# Mutations in a minibinder against a MarR family regulator

The binder covers a largely nonpolar, mostly helical surface on a MarR family transcriptional regulator from Alphaproteobacteria. All structures and effects on binding described here are computational estimates, not measurements.

Target sequence: MGKTAIIDASKEPIDLGAGPAELNRCTAAAVRRAARRVTQVYDEALKPLGLTLPQYSVLANLLLIDGASVTELAAQLVVDRTTLTRNLGPLSRSGWVRLEPGADGRSRAVRLTDTGRLILASAVPAWQGAEVRIRAMLGETLAGDLRAASDQTVAALDREG

Starting binder, 63 residues: QDYFSEDNLSREEIKEIVRKFLLQSGNEHVRKKAKLILSDPEVLRQFARAYKRIFFGIDSDEF

Predicted structure:
């Protein structure tokens, strides 16, 4: 700490060497910075195909839950519905996914088209190349720990909610 | 031919899928990828492996 530290909160300004970096060190900020940097590697690999990582993720997850509602797909991707809807628009206009009335008529089901499967097949090698690069850049141990900690974080927060 | 229901496609049949469904896309990026798949045997192999995984759940790069 490069400044005088003794503080009576009722009388002193907060000035204990808490620079901008210190004020931005909460758990959420750390996760967001890491996510942004990691995602950039995948987005760069997918850019020649005209896809972002979120769009790729929608296609890939539909292999698991084809016909899911928008709500179910958003939960699977751990994103809000607005973000998912924004990513679904371009995919639907390209004919790679299809939005259909759900069984109850209230929610929409999302389906992966055959053309969407072909686009995913053309993108998988680029996505795999990004995965290889991320593992090489971080090393296998850090990459594995990051995935495990991220999964554990989501699971712990879902239990508390 | 119904390529989407067959899991024993030859190299030429995979190329025909690319020509018919990707090379003719209105999307410039898709067309460029299709040309690369058709021109580079390793890229074709990678595509075929992904295709089999996605359509049939098979992890194979053999034709």
């Amino acid at each position: 700490m490069g400044k005088t530290a003794i503080i009576d909160a009722s009388k002193e300004p907060i000035d204990l060497g808490a620079g901008p970096a210190e004020l931005n060190r909460c758990t959420a900020a750390a996760v967001r910075r890491a996510a942004r940097r990691v995602t950039q590697v995948y987005d760069e690999a997918l850019k020649p195909l005209g896809l972002t990582l979120p769009q790729y993720s929608v296609l890939a997850n539909l292999l698991l839950i084809d016909g899911a509602s928008v709500t179910e797909l958003a939960a699977q991707l751990v994103v809000d519905r607005t973000t998912l809807t924004r990513n679904l628009g371009p995919l639907s206009r390209s004919g790679w996914v299809r939005l259909e009335p759900g069984a109850d008529g209230r929610s929409r089901a999302v389906r992966l088209t055959d053309t969407g499967r072909l686009i995913l097949a053309s993108a998988v090698p680029a996505w795999q190349g990004a995965e290889v690069r991320i593992r090489a850049m971080l090393g296998e141990t850090l990459a594995g720990d990051l995935r495990a900690a991220s999964d554990q974080t989501v699971a712990a927060l879902d239990r508390e909610g | 031919q119904d390529y989407f229901s067959e899991d024993n496609l030859s190299r030429e049949e995979i190329k025909e899928i690319v020509r018919k469904f990707l090379l003719q896309s209105g999307n410039e990026h898709v067309r460029k990828k299709a040309k690369l798949i058709l021109s580079d045997p390793e890229v074709l192999r990678q595509f075929a492996r992904a295709y089999k995984r996605i359509f049939f759940g098979i992890d194979s790069d053999e034709f």

The covered surface centers on the target helix running through Asp114 to Pro125, flanked by target Pro48, Leu49, Gly50, Leu63 and Trp96. The binder's third helix lies along this stretch, while its first two helices and an N-terminal loop supply further contacts. All mutations are in the binder. Each design is made from, and compared with, the baseline, meaning the best design up to that point.

## Design 1: E13S, K33I and A50S

Binder Glu13, in helix 1, has no stable target contact. Lys33, in helix 2, rests against target Leu49 and Ser122, and Ala50, in helix 3, against target Ala121 and Val124. The variant gives a predicted loss of affinity and is dropped.

Ser13 stays off the target, but Ile33 now meets target Leu63, Leu120 and Val124. Binder Ser50 hydrogen-bonds to the backbone of target Ser122 and touches Pro125. These changed partners suggest that the binder has shifted to a poorer fit, though no single mutation can be blamed.

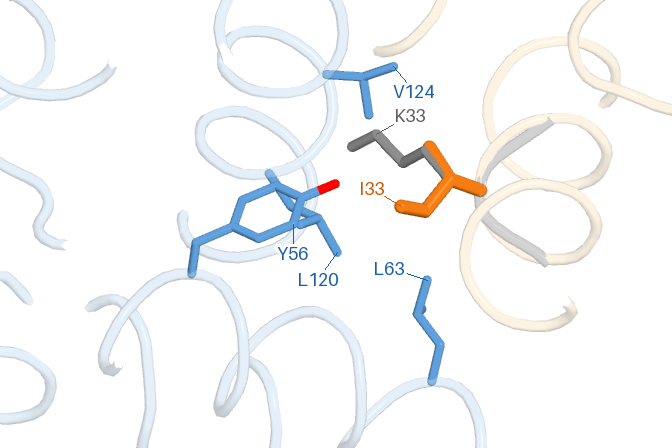
K33I near target Tyr56, Leu63, Leu120 and Val124, with the old binder laid onto the new pose (old side chain gray, new orange, target residues blue). Here and below, any dashes link polar atoms that lie close in one sampled model; the text goes by what most predictions agree on, which may be fewer bonds.

## Design 2: E28P

Binder Glu28, in helix 2, makes no lasting contact with the target. With proline here, predicted binding is level with the baseline, which stays. Pro28 is also clear of the target. Proline often disrupts helices but is commonly tolerated near their start, which may apply here.

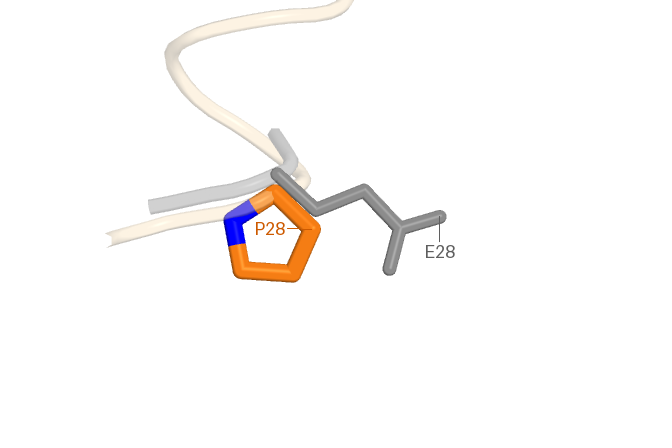
E28P, with no target residue close enough to draw.

## Design 3: L22M, F47M and I54V

Binder Leu22, in helix 1, grazes target Leu118, Ile119 and Ser122. In helix 3, Phe47 lies on target Ala121 and Ser122, while Ile54 contacts target Leu63, Arg117, Leu120 and Ala121 and forms a backbone hydrogen bond to Arg117. The modeled complex suggests that these mutations greatly loosen binding, and they are discarded.

The variant cannot be placed reliably on the target. All three replacements remain hydrophobic, so side-chain size and shape probably matter, but their separate effects are unknown.

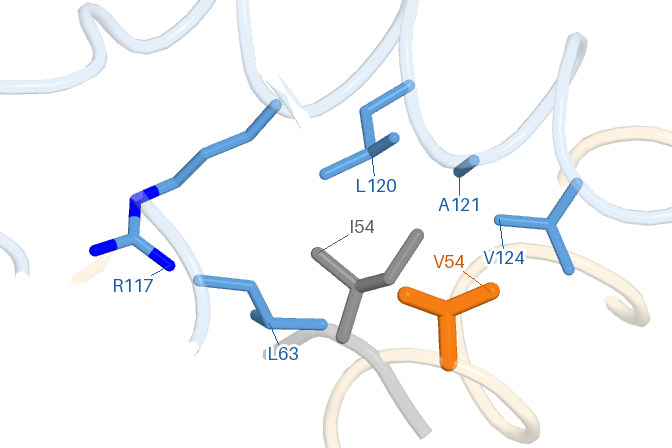
I54V beside target Leu63, Arg117, Leu120, Ala121 and Val124.

## Design 4: F55Y

Binder Phe55, in helix 3, sits against target Arg117 and Leu118. Tyrosine brings a predicted drop in affinity, so phenylalanine stays. Tyr55 hydrogen-bonds to the backbone of target Asp114 and still touches Arg117, but leaves Leu118. The added polar interaction apparently does not make up for a less favorable seating of the ring.

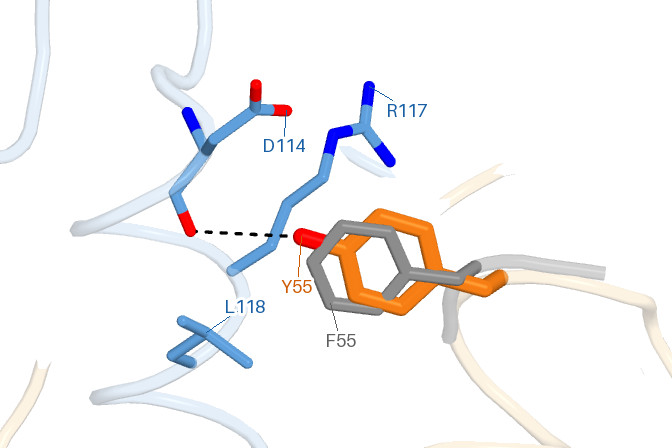
F55Y beside target Asp114, Arg117 and Leu118.

## Design 5: K33R

Binder Lys33 contacts target Leu49 and Ser122. With arginine, computed binding is essentially flat, and the baseline is unchanged. Arg33 keeps Leu49 but not Ser122. Both side chains are long and flexible, and their nonpolar stems can presumably cover the leucine about equally well.

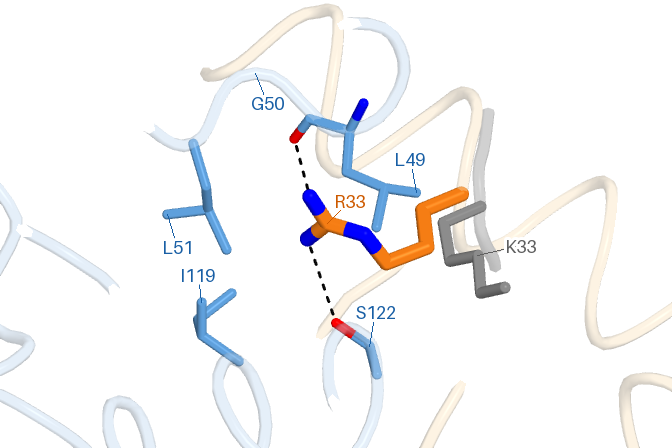
K33R near target Leu49, Gly50, Leu51, Ile119 and Ser122.

## Design 6: E6K, K33R and L44F

Binder Glu6, in the N-terminal loop, and Leu44, in helix 3, have no stable target contacts, while Lys33 touches target Leu49 and Ser122. The model suggests that the combination tightens binding, and all three mutations enter the baseline.

Arg33 lies on target Leu49 and now hydrogen-bonds to the backbone of Ser122. Binder Lys6 and Phe44 remain off the target. Because K33R alone was neutral, the gain probably involves one or both of the other mutations, perhaps through the binder's charge or internal packing.

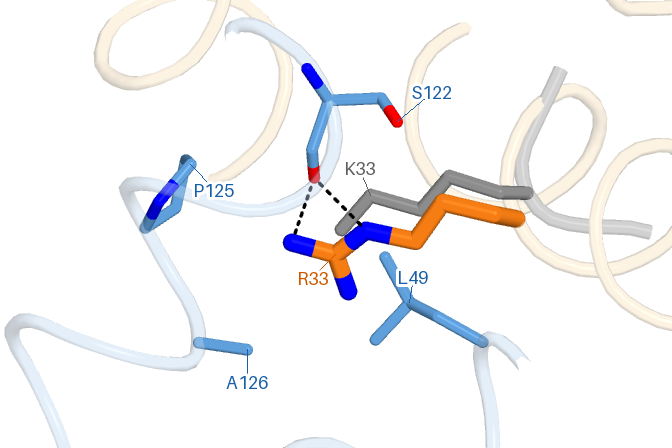
K33R near target Leu49, Ser122, Pro125 and Ala126.

## Design 7: D7E, K20E and A50S

Binder Asp7, in the N-terminal loop, and Lys20, in helix 1, do not engage the target; Ala50 touches target Ala121 and Val124. Predicted affinity is on a par with the baseline, and the mutations are not kept.

Neither glutamate finds a target partner, and Ser50 preserves the alanine's contacts. Binder Phe47 loses a contact with target Leu118, apparently at little net cost.

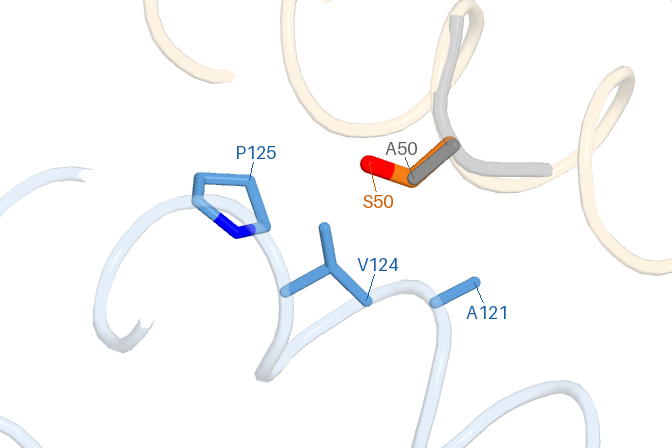
A50S beside target Ala121, Val124 and Pro125.

## Design 8: E13S

Binder Glu13 has no persistent contact with the target. With serine alone substituted, predicted binding rises, and E13S joins the baseline. Ser13 makes no steady contact either, so the contacts do not explain the gain; an indirect effect of removing a negative charge is possible. The same mutation was part of design 1, showing how a group can hide a useful change.

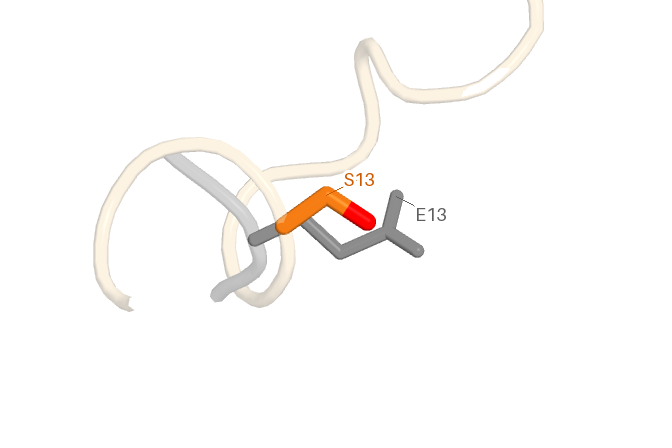
E13S, with no target residue close enough to draw.

## Design 9: A50S

Binder Ala50 presents its methyl group to target Ala121 and Val124. The modeled complex suggests that serine leaves binding about the same, and alanine is retained. Ser50 touches the same residues, presumably because it is small enough to fit the same space.

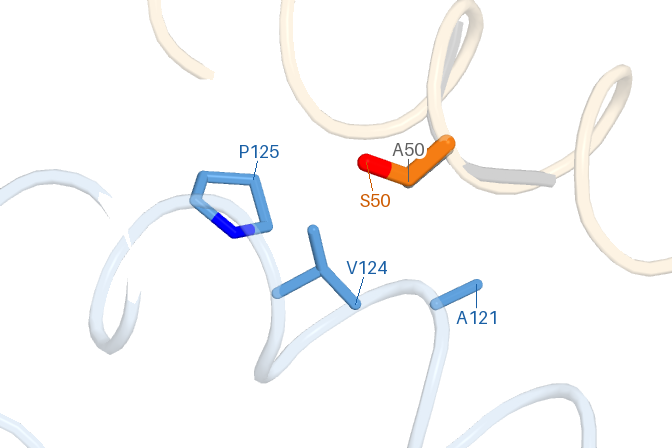
A50S beside target Ala121, Val124 and Pro125.

## Design 10: K20E

Binder Lys20 lies outside the contact surface. Reversing its charge yields no clear change in predicted affinity, and the baseline stands. Glu20 also has no target partner. Set beside E13S, this suggests that making the binder more or less negative has no uniform effect.

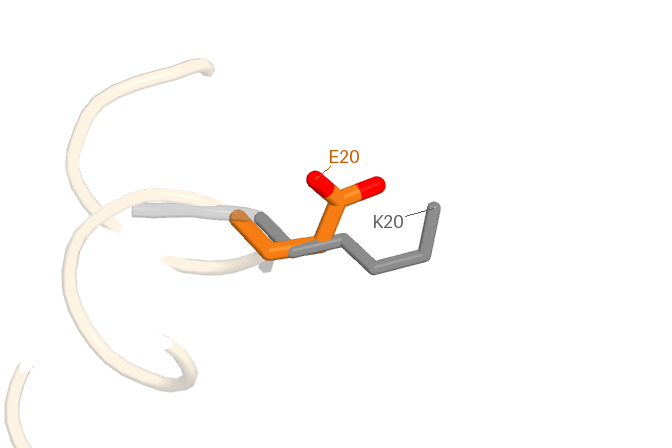
K20E, with no target residue close enough to draw.

## Design 11: R33N, Y51F and F55N

Binder Arg33 covers target Leu49 and hydrogen-bonds to the Ser122 backbone. In helix 3, Tyr51 rests on target Leu118, and Phe55 on target Asp114, Arg117 and Leu118. Predicted binding falls far below the baseline, and the variant is set aside.

The model finds no dependable binding position. Replacing the Phe55 ring with a small polar amide is a plausible cause, but the shorter residue 33 and the missing hydroxyl at 51 may also contribute.

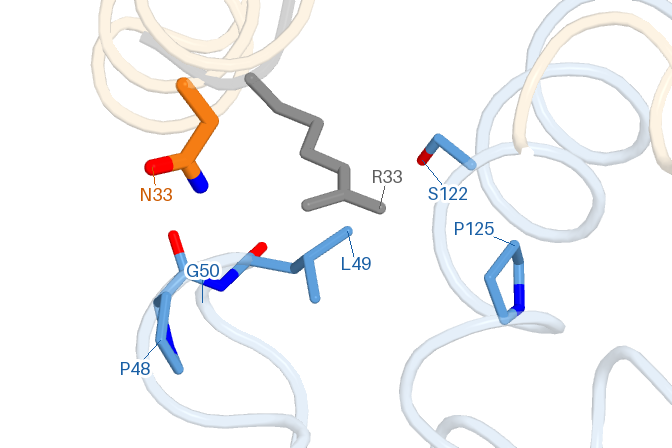
R33N near target Pro48, Leu49, Gly50, Ser122 and Pro125, with the variant laid onto the earlier design's pose.

## Design 12: K20E, R33I and A50S

Binder Lys20 is off the target, Arg33 engages target Leu49 and the Ser122 backbone, and Ala50 meets target Ala121 and Val124. The model suggests that the three mutations loosen binding, so none is adopted.

The binder sits differently, with Ile33 against target Leu63, Ala121 and Val124. Binder Ser50 hydrogen-bonds to the backbone of target Ser122 and touches Pro125, while Glu20 stays clear. K20E and A50S were each neutral alone, and design 1 showed similar contacts. Isoleucine, perhaps together with Ser50, may therefore draw the binder toward a different nonpolar patch.

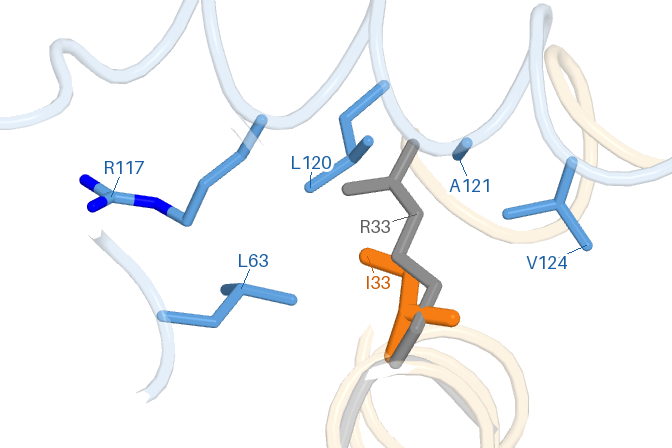
R33I near target Leu63, Arg117, Leu120, Ala121 and Val124, with the old binder laid onto the new pose.

## Design 13: D7E

Binder Asp7 forms no steady target contact. The variant's predicted affinity roughly matches the baseline, which is kept. Glu7 carries the same charge and also stays off the target, so its extra length probably changes little.

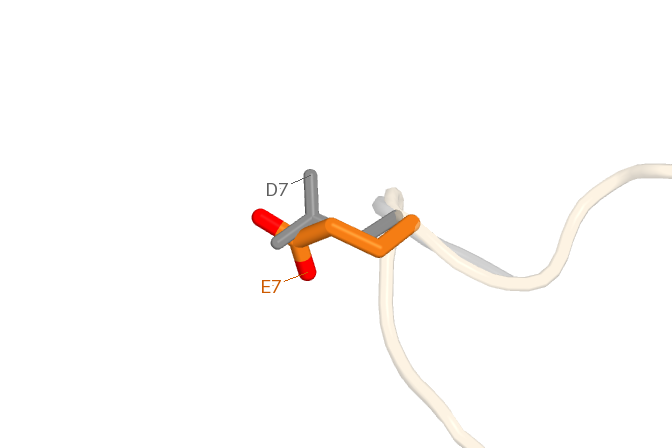
D7E, with no target residue close enough to draw.

## Design 14: I54G

Binder Ile54 nestles among target Leu63, Arg117, Leu120 and Ala121. With glycine, computed binding is sharply down, and isoleucine stays. Gly54 makes only a backbone hydrogen bond to target Arg117. Removing the side chain likely leaves this mostly hydrophobic site unfilled, and glycine may also weaken the helix.

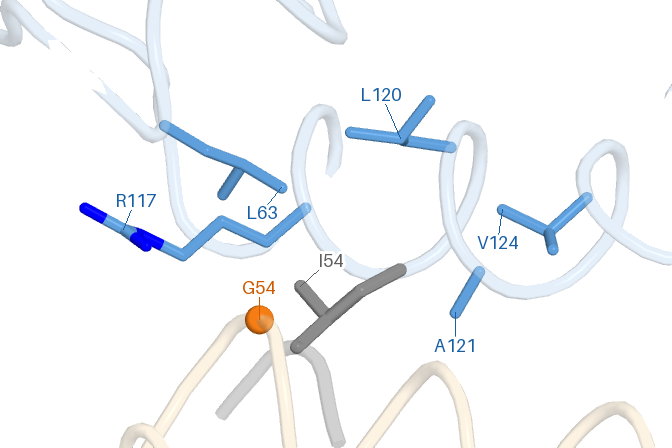
I54G beside target Leu63, Arg117, Leu120, Ala121 and Val124.

## Design 15: Y51E

Binder Tyr51 lies against target Leu118. The modeled complex suggests that glutamate loosens binding substantially, and it is not carried forward. Glu51 only brushes target Leu118 and Ala121. A charged carboxylate is probably a poor substitute for a broad ring over these nonpolar side chains.

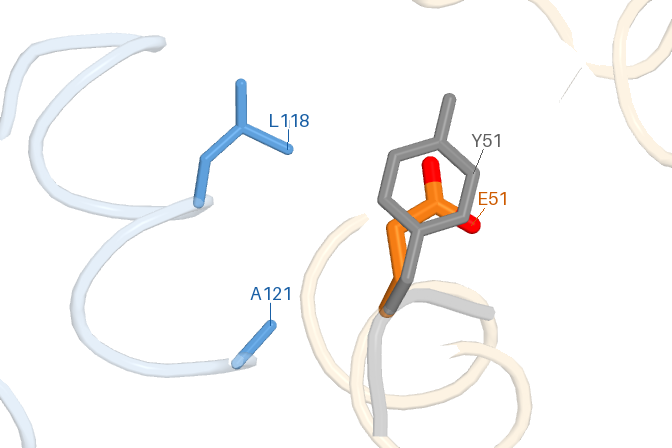
Y51E beside target Leu118 and Ala121.

## Design 16: R33E

Binder Arg33 touches target Leu49 and hydrogen-bonds to the backbone of Ser122. The charge reversal leaves predicted affinity near parity, and arginine remains. Glu33 keeps the Leu49 contact without the hydrogen bond. Neither that bond nor a positive charge seems essential; lysine, arginine and glutamate all offer the leucine an unbranched stem.

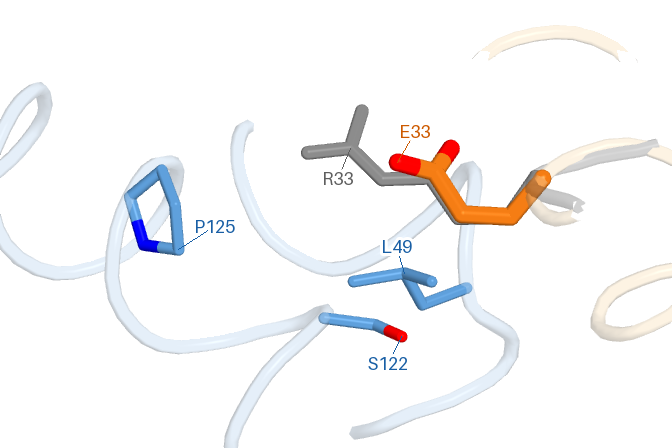
R33E near target Leu49, Ser122 and Pro125.

## Design 17: F55L

Binder Phe55 spans target Asp114, Arg117 and Leu118. With leucine, predicted binding is far weaker than the baseline, which is retained. Leu55 reaches only target Arg117. Hydrophobicity alone appears insufficient, as the smaller, branched side chain lacks the ring's reach.

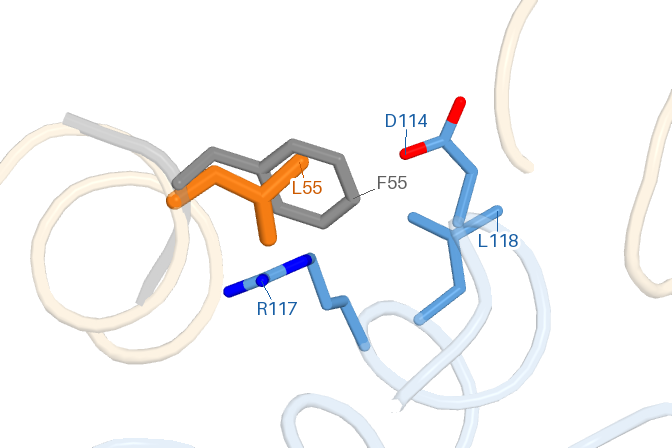
F55L beside target Asp114, Arg117 and Leu118.

## Design 18: V18L, Q24N and F55Y

Binder Val18, in helix 1, and Gln24, in the following loop, have no stable target contacts; Phe55 touches target Asp114, Arg117 and Leu118. The model suggests a large weakening of binding, and the mutations are dropped.

Leu18 and Asn24 remain off the target. Tyr55 hydrogen-bonds to the backbone of target Asp114 and this time keeps both Arg117 and Leu118. Tyrosine was already unfavorable in design 4, but the contacts do not account for this larger loss, to which the other mutations may add.

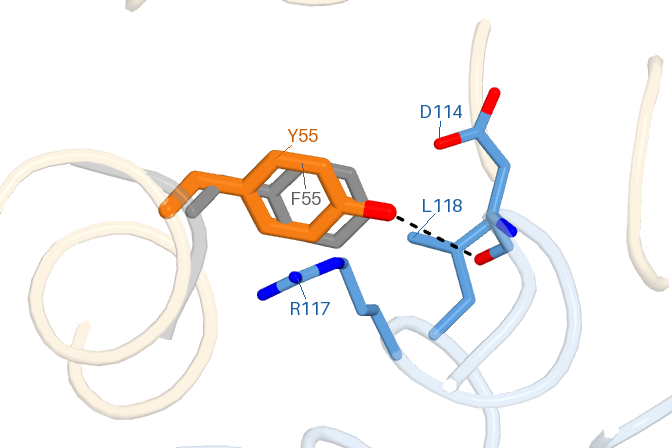
F55Y beside target Asp114, Arg117 and Leu118.

## Design 19: A50G

Binder Ala50 fits against target Ala121 and Val124. Glycine gives a large predicted loss of affinity and is not kept. Gly50 scarcely reaches target Ala121. Binder His29 loses its hydrogen bond to the backbone of target Pro48, and Arg33 trades its bond to the target Ser122 backbone for another with that residue. Since serine was tolerated, a small side chain probably serves to fill the gap and steady the helix.

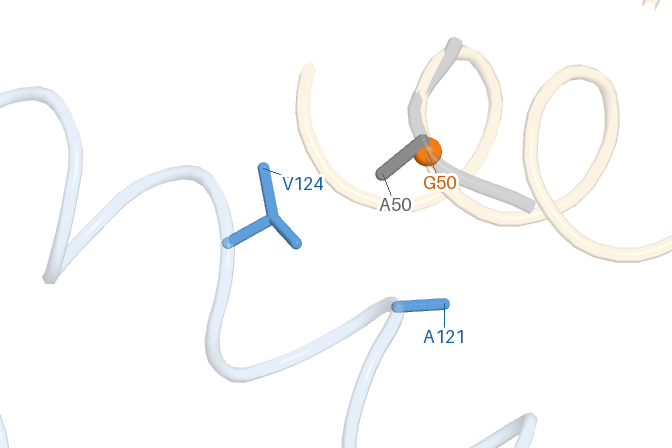
A50G beside target Ala121 and Val124.

## The best design and what the target favors

The best design overall is design 8, carrying E6K, E13S, K33R and L44F. It is predicted to bind far better than the starting binder, with a confidently modeled interface. Of the mutated residues, only Arg33 steadily touches the target, so much of the gain appears indirect.

Final sequence: QDYFSKDNLSRESIKEIVRKFLLQSGNEHVRKRAKLILSDPEVFRQFARAYKRIFFGIDSDEF

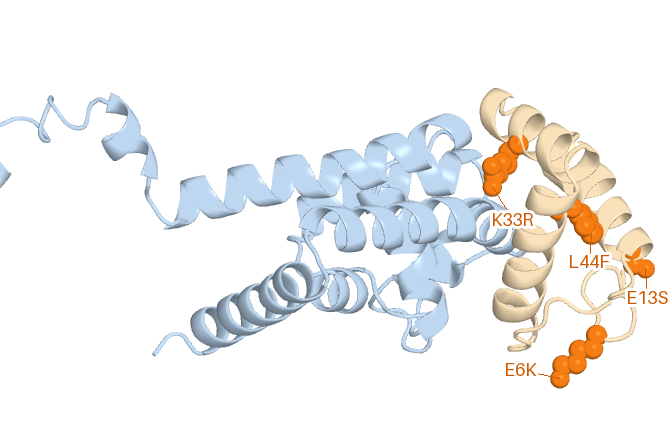
The final complex, with the target pale blue, the binder pale orange and side chains that differ from the start as orange spheres.

The predictions favor a closely fitted, largely nonpolar face on binder helix 3. Position 50 suits a small side chain, alanine or serine, against target Ala121 and Val124. Position 51 suits an aromatic ring over target Leu118, and position 54 a bulky aliphatic residue among target Leu63, Arg117, Leu120 and Ala121. At 55, phenylalanine is preferred across target Asp114, Arg117 and Leu118. Position 33 accepts a flexible side chain of either charge over target Leu49.

Other contacts were not probed individually. Binder Phe4, Ile17 and Phe21 gather around target Leu118, and binder Phe47 covers target Ala121 and Ser122. Binder His29 hydrogen-bonds to the target Pro48 backbone, Val30 meets target Trp96 and Ile119, and Gln46 touches target Pro125.

The predictions argue against glycine at 50 or 54, glutamate at 51, and leucine or tyrosine at 55, and less firmly against isoleucine at 33. They favor preserving the nonpolar fit over adding hydrogen bonds, while exploring positions outside the interface for further gains.